# A nanobody against a PspA-associated domain-containing protein

The target was the PspA-associated domain-containing protein of Candidatus Nitrosocosmicus franklandus.

Target sequence: MNNEIEREFKTVRILGGGQFKIDLDTVKEINQIDNEMVSLLQNNENNETVKKEFDEKIRKIYDKINEKGIKIEFKEITASDIIIPGLDIDLKKARELFKGEGIIDDLY

Starting nanobody, numbered sequentially along the chain: EVQLVESGGGLVQAGESLRLSCAASGSISSALLVGWYRQPPGKQREGVAAIYFGDIIEYAESVKGRFAISKANAKNTVYLQMNSLRPEDTAVYYCKVQIRSRNYWGQGTQVTVSS

The predicted pose of the binder on its target:
């Protein structure tokens, strides 16, 4: 029986930015930001302040993945546990993605 | 929950074409990924083609120029047009839809290409 010394990792695809392995602590950190983005977008307000805050939060997710992640180089399509949308997403499309549990299940 | 049903597989000769369809029981318009994977006999499942959110399309190198993925959001359906089929394309083809971090898979459709 193997003792559980190994760290568990998840694969994350950033659309337009590559694929990474990140540990579960990092998944929890970005999931917290994901939930904040869900809360930010709950109103149908579509203004510069909401867009700016949204962009800052998605940038924080990117920065965390680039800081803590190990980039994966694959030749072919690889299944990913988590997919993060691109930076140029508008608020209408963002509201379709960041609802309920957001883009990451809260089980992490 | 989204259920996926593939259709369009069969037995064809090398050089022929097939079109696979994948009907989803729910909306796929906000899916982060819709795609096709295949499992050749005795091998691991491998990616074939995918449409990511924002209409980014990727193909496995072995199928570029021969296969085309598309989707019809109004019909909640994903398609794979497979042209110039080769015996090495023989596999069970699976449809996948990823919504958030949840992955939904179909049961698969067999494609057999004889020489």
């Amino acid at each position: 029986m193997n003792n559980e010394i190994e760290r568990e990792f998840k694969t994350v695809r950033i659309l337009g930015g590559g694929q990474f392995k990140i540990d579960l602590d990092t998944v929890k950190e970005i999931n917290q930001i994901d939930n904040e983005m869900v809360s930010l977008l709950q109103n149908n307000e579509n203004n510069e302040t909401v867009k700016k805050e949204f962009d800052e939060k998605i940038r924080k997710i990117y920065d965390k993945i680039n800081e803590k992640g190990i980039k994966i180089e694959f030749k072919e399509i690889t299944a990913s546990d988590i997919i993060i949308p691109g930076l140029d997403i508008d608020l209408k499309k963002a509201r379709e993605l960041f609802k309920g549990e957001g883009i990451i299940d809260d089980l992490y | 929950e989204v259920q996926l049903v593939e259709s369009g597989g069969g037995l064809v000769q090398a050089g022929e074409s097939l079109r696979l369809s994948c009907a989803a029981s729910g909306s796929i318009s906000s899916a982060l990924l819709v795609g096709w994977y295949r499992q050749p006999p005795g091998k691991q499942r491998e990616g074939v083609a995918a449409i990511y959110f924002g209409d980014i399309i990727e193909y496995a190198e072995s199928v570029k120029g021969r296969f085309a993925i598309s989707k019809a959001n109004a019909k909640n359906t994903v398609y794979l047009q497979m042209n110039s089929l080769r015996p090495e394309d023989t596999a069970v083809y699976y449809c996948k839809v990823q919504i958030r971090s949840r992955n939904y898979w179909g049961q698969g459709t067999q494609v057999t290409v004889s020489s």

All structures and outcomes were computed predictions, and none was measured in a laboratory.

## The CDR loops and the target's helical and loop surfaces

The first variant, L32F/Y52H/F53Y, gave a large predicted loss against the starting design. Originally, L32 in CDR1 lay against target I83 and L97. In CDR2, Y52 hydrogen-bonded to target R13 and touched L15 and I83, while F53 rested on target I89, K93 and L97. The variant could not be placed reliably, so disruption of this largely nonpolar fit was only a plausible explanation.

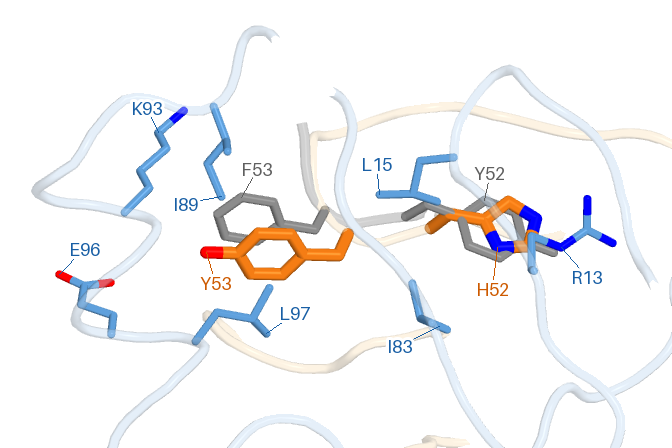
F53Y and Y52H are shown near target R13, L15, I83, K93 and L97, with old side chains gray, new ones orange and target residues blue. Here and below, any dashes link polar atoms that lie close in one sampled model; the text follows the consensus of the predictions, so the two can differ.

S101Y, in CDR3, left the prediction essentially unchanged and was not kept. The serine had touched target D105, whereas the tyrosine also reached target I103 and I104 and hydrogen-bonded to E101. Meanwhile, binder Q98 lost its hydrogen bond to the backbone of target S80, and binder R100 traded target I103 for L97. These shifts may have offset the added contact.

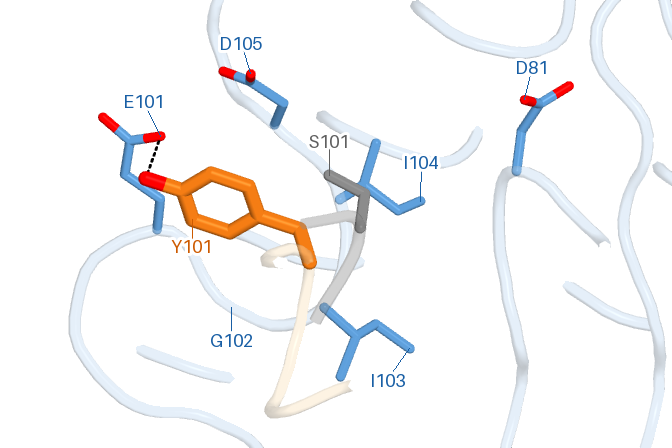
S101Y is shown beside the target loop from E101 to D105.

A predicted gain came from S30V in CDR1, which became the running best. Serine had only grazed target E96 and L97, but valine settled against the helical E96, probably helped by its larger nonpolar surface. Elsewhere, binder L32 reached target I103, binder I56 met target L15, and binder R100 hydrogen-bonded to the backbone of target E96. Some contacts disappeared, including the bond from binder Q98 to target S80.

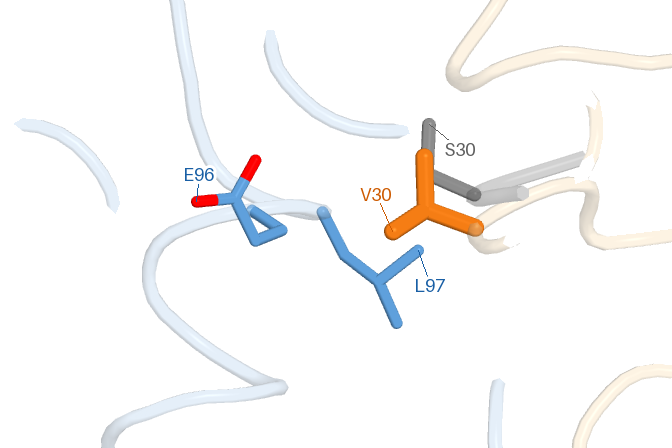
S30V is shown with target E96 and L97.

## CDR2 and CDR3 around target I83 and L97

F53L/Q98F/R100K, made on the S30V design, produced a large predicted loss. In the running best, F53 covered target I89, K93 and L97, and Q98 touched target I83. R100 bonded to the backbone of target E96 and lay along L97 and the similarly charged K99. No dependable arrangement emerged for the variant, which left the responsible swap unknown.

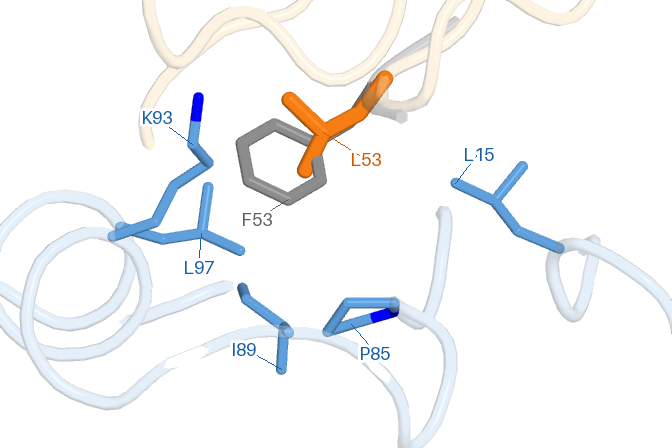
F53L is shown among target L15, P85, I89, K93 and L97.

With F53L/I56E/R100K, the predicted loss was again large. The smaller L53 retained only target K93, and E56 in CDR2 gave up the isoleucine's contact with target L15, merely brushing G16. K100 still touched target L97 but lacked arginine's bond to the E96 backbone, and binder L32 lost target I103. The lysine may have tipped the balance, since it loosened CDR3's hold just as CDR2's contacts thinned.

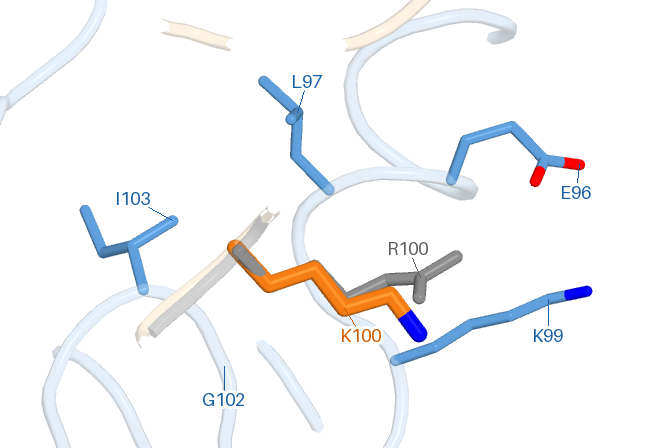
R100K is shown near target E96, L97, K99, G102 and I103.

Q98F alone resulted in a predicted loss. The ring added target I82 to the existing contact with I83, while binder L32 gained target P85 and framework W105 gained target A79. However, binder L32, Y52 and I56 parted from target I103, I83 and L15, respectively. In this setting, accommodating the ring may have cost more than it returned.

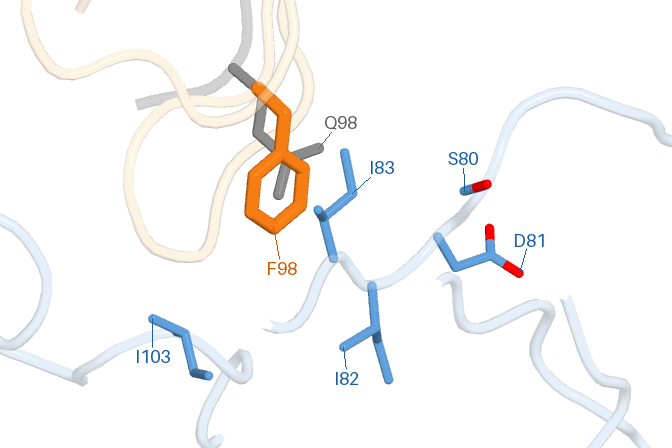
Q98F is shown beside target S80, D81, I82, I83 and I103.

F53G/I56V/R102Y ended in a large predicted loss. Glycine removed the ring that had met target I89, K93 and L97, and valine shortened the side chain touching target L15. Tyrosine removed the charge with which R102, in CDR3, had formed salt bridges to target E101 and D105. Any of these could have mattered, but the modelled complex was too uncertain to separate them.

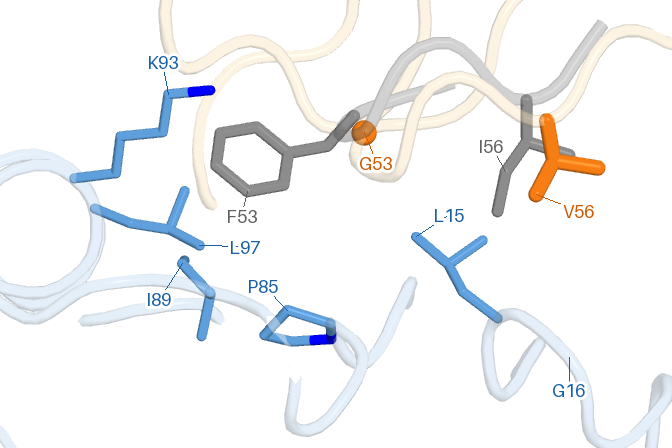
F53G and I56V are shown with target L15, G16, I89, K93 and L97.

Y59R/Q98L/S101P also brought a large predicted loss. Y59 in CDR2 had scarcely reached target I77, and Q98 had touched target I83. S101 had lain along target I103 to D105 and shared a backbone hydrogen bond with target G102. Proline restricts the backbone and lacks an amide hydrogen, so it may have disturbed that pairing, although the variant had no trustworthy placement to confirm this.

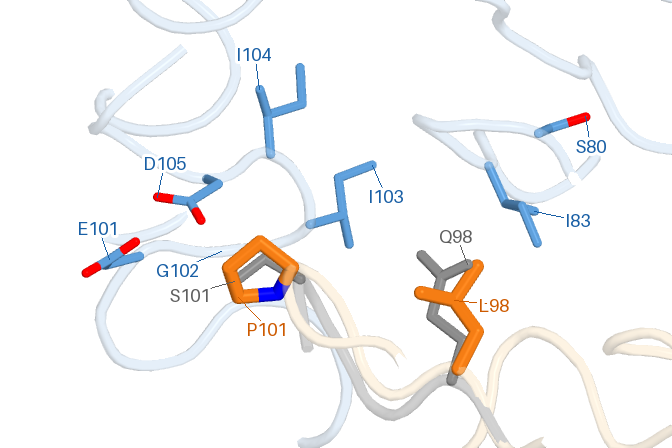
S101P and Q98L, with the variant laid onto the earlier design's pose, are shown near target S80, I83 and E101 to D105.

F53L/I56E/Q98F delivered a predicted gain, and these swaps joined S30V in the running best. F98 lay against target D81 as well as I83. L53 kept only target K93, and E56 left target L15 to sit loosely by R13 and G16. Binder V30 gained target K93 and binder L32 exchanged target I103 for P85, while binder Y52 lost target I83 and binder S101 lost its backbone bond to target G102.

Each of these swaps had already appeared in a losing variant, so their value seemed to depend on their company. The CDR2 changes may have let the ring at 98 settle better, perhaps aided by attraction between binder E56 and target R13.

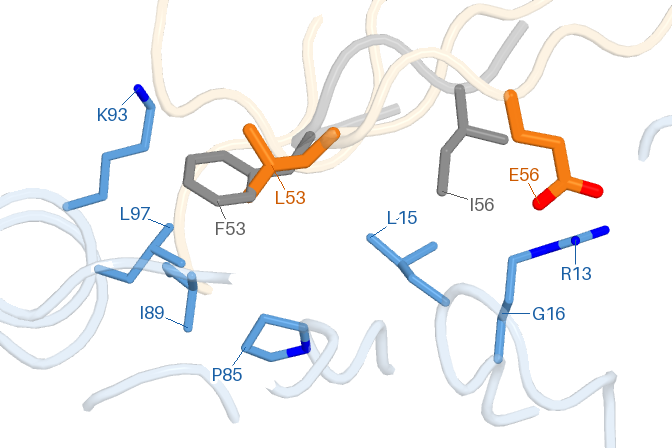
F53L and I56E are shown with target R13, L15, G16, K93 and L97.

## CDR3 and the target stretch from E96 to D105

The single swap S101E caused a large predicted loss. Serine had rested against target I103, I104 and D105, whereas the glutamate variant found no well-defined position on the target. Since the bulkier tyrosine had been tolerated in the starting design, repulsion from target E101 and D105 seemed a likelier cause than size.

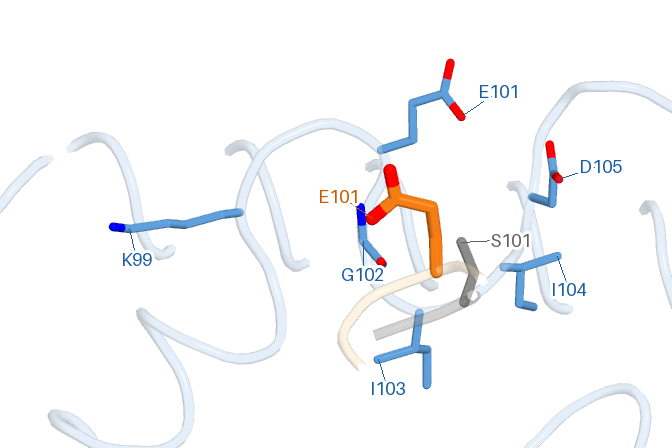
S101E is shown beside target K99 and E101 to D105.

For V34A/D55G/R100K, the outcome was a predicted loss. Neither position 34 in CDR1 nor 55 in CDR2 held a consistent target contact, before or after. K100 kept target L97 but lost arginine's contact with K99 and its bond to the E96 backbone, and binder S101 slipped off target I103. Lysine was thus a reasonable suspect, though the other swaps could have altered loop shape.

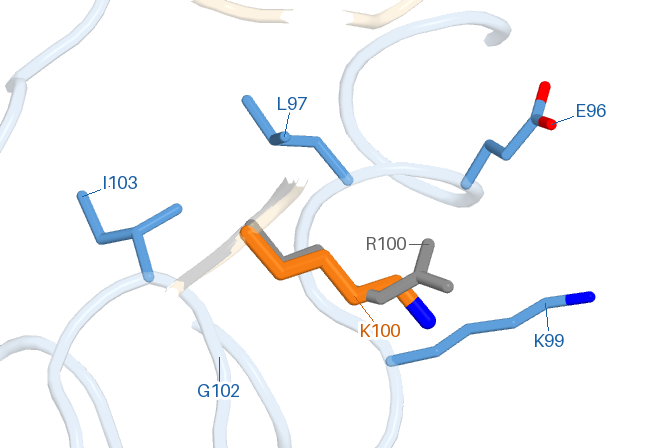
R100K is shown with target E96, L97, K99 and I103.

L33E/A50D/R100D yielded a predicted gain and was carried forward as the running best. E33 in CDR1 touched target I83 as leucine had, and D50 in CDR2 skimmed target I77 as alanine had. D100 gave up arginine's contacts with target E96, L97 and K99 and formed no lasting replacements. Elsewhere, framework Y37 met target A79, framework G47 made a backbone hydrogen bond with target I77, and binder L53 reached target L97. Removing a positive charge near target K99 may have helped the nanobody reseat, but no swap was tested alone.

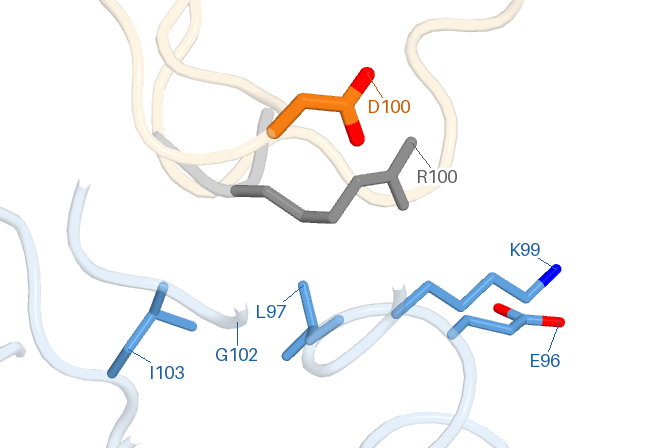
R100D is shown near target E96, L97, K99, G102 and I103.

## The surface around target A79 to P85

L32Y/Y52D/F98M led to a large predicted loss. In the running best, L32 nestled among target I83, P85 and L97, Y52 lay on target R13 and L15, and F98 covered target D81 to I83. The variant's placement was unresolved. Crowding at 32 or the removal of aromatic surface at 52 and 98 could have been responsible.

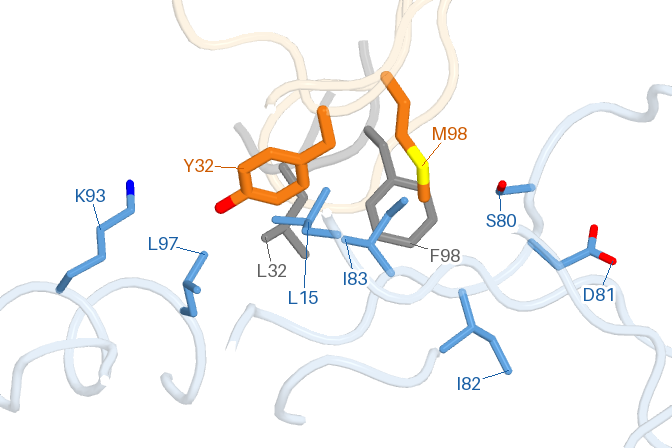
F98M and L32Y are shown among target L15, D81, I82, I83 and L97.

N103L alone was enough for a large predicted loss. This CDR3 asparagine had hydrogen-bonded to the backbone of target S80, whereas leucine made only glancing contact with target A79 and S80. Binder G47 also lost its backbone bond to target I77, although binder Y37 gained a bond to the backbone of target A79. Because leucine is similar in size, the missing polar amide was the likely cause.

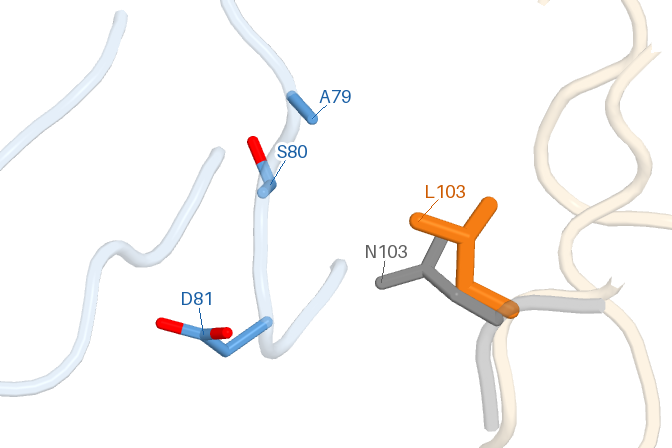
N103L is shown beside target A79, S80 and D81.

With L32I/L53D/F98I, there was another large predicted loss. Isoleucine branches close to the backbone and may have fitted poorly where binder L32 and F98 had both met target I83. Aspartate put a charge where binder L53 had rested on target K93 and the nonpolar L97. The variant could not be positioned with any certainty, so these explanations remained tentative.

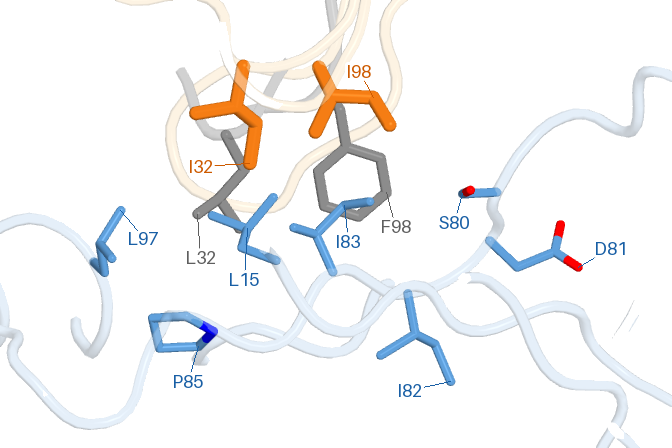
L32I and F98I are shown among target D81, I82, I83, P85 and L97.

L32A/K96L/S101N registered a large predicted loss. A32 kept target I83 but no longer reached P85 or L97, and binder position 96 in CDR3 remained marginal to target A79. N101 retained target I103 and I104 and added a hydrogen bond to the G102 backbone, while binder Y37 bonded to the backbone of target A79. However, binder E33 lost target I83, binder E58 lost target I77, and binder R102 lost its salt bridge to target E101. The new hydrogen bonds apparently could not repay the lost packing and charge pairing.

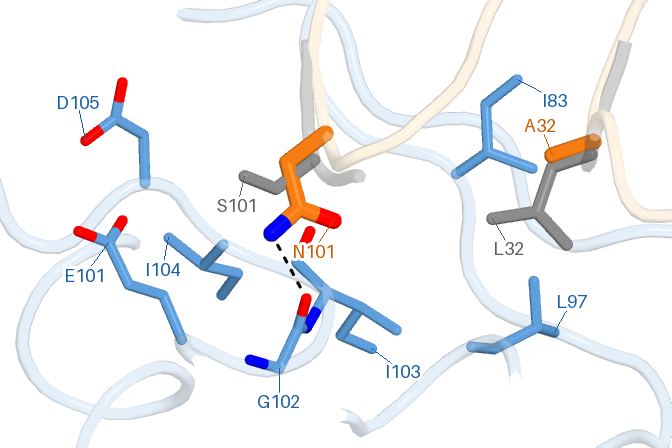
S101N and L32A are shown with target I83, L97 and E101 to D105.

## The whole interface

The best design overall carried S30V/L33E/A50D/F53L/I56E/Q98F/R100D. It showed a large predicted gain over the starting nanobody, and its interface was modelled with confidence.

Final nanobody: EVQLVESGGGLVQAGESLRLSCAASGSISVALEVGWYRQPPGKQREGVADIYLGDEIEYAESVKGRFAISKANAKNTVYLQMNSLRPEDTAVYYCKVFIDSRNYWGQGTQVTVSS

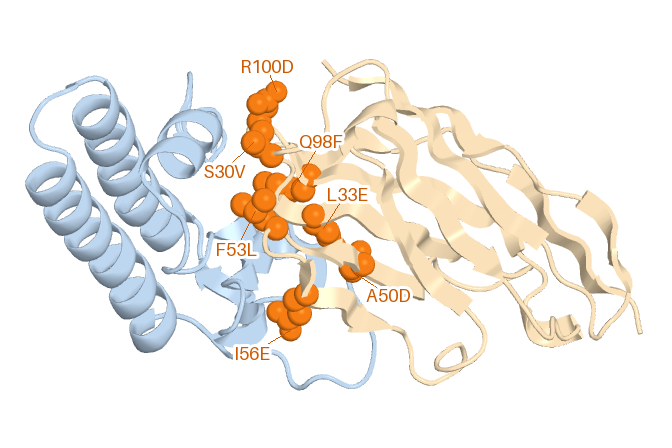
The final complex is shown with the target pale blue, the binder pale orange and the side chains that differ from the start as orange spheres.

The predictions favored a nonpolar center over target I83, P85 and L97, supplied by binder L32 and F98 and flanked by V30 on target E96, Y52 on target R13 and L15, and L53 on target K93 and L97. The ring at 98 was favored only together with F53L/I56E and without R100K. Around this center, the predictions favored an amide at binder 103 for the backbone of target S80, an arginine at 102 for target E101 and D105, and an uncharged residue such as serine at 101. Acidic residues at binder 33, 50 and 100 were favored as a group, with framework Y37, G47 and W105 lying along target I77 and A79.

The clearest things to avoid were glutamate at binder 101 and leucine at 103, each a large predicted loss by itself. Every variant that replaced binder L32 or Y52, or put lysine at 100, also lost ground in the predictions, although those swaps always came with others.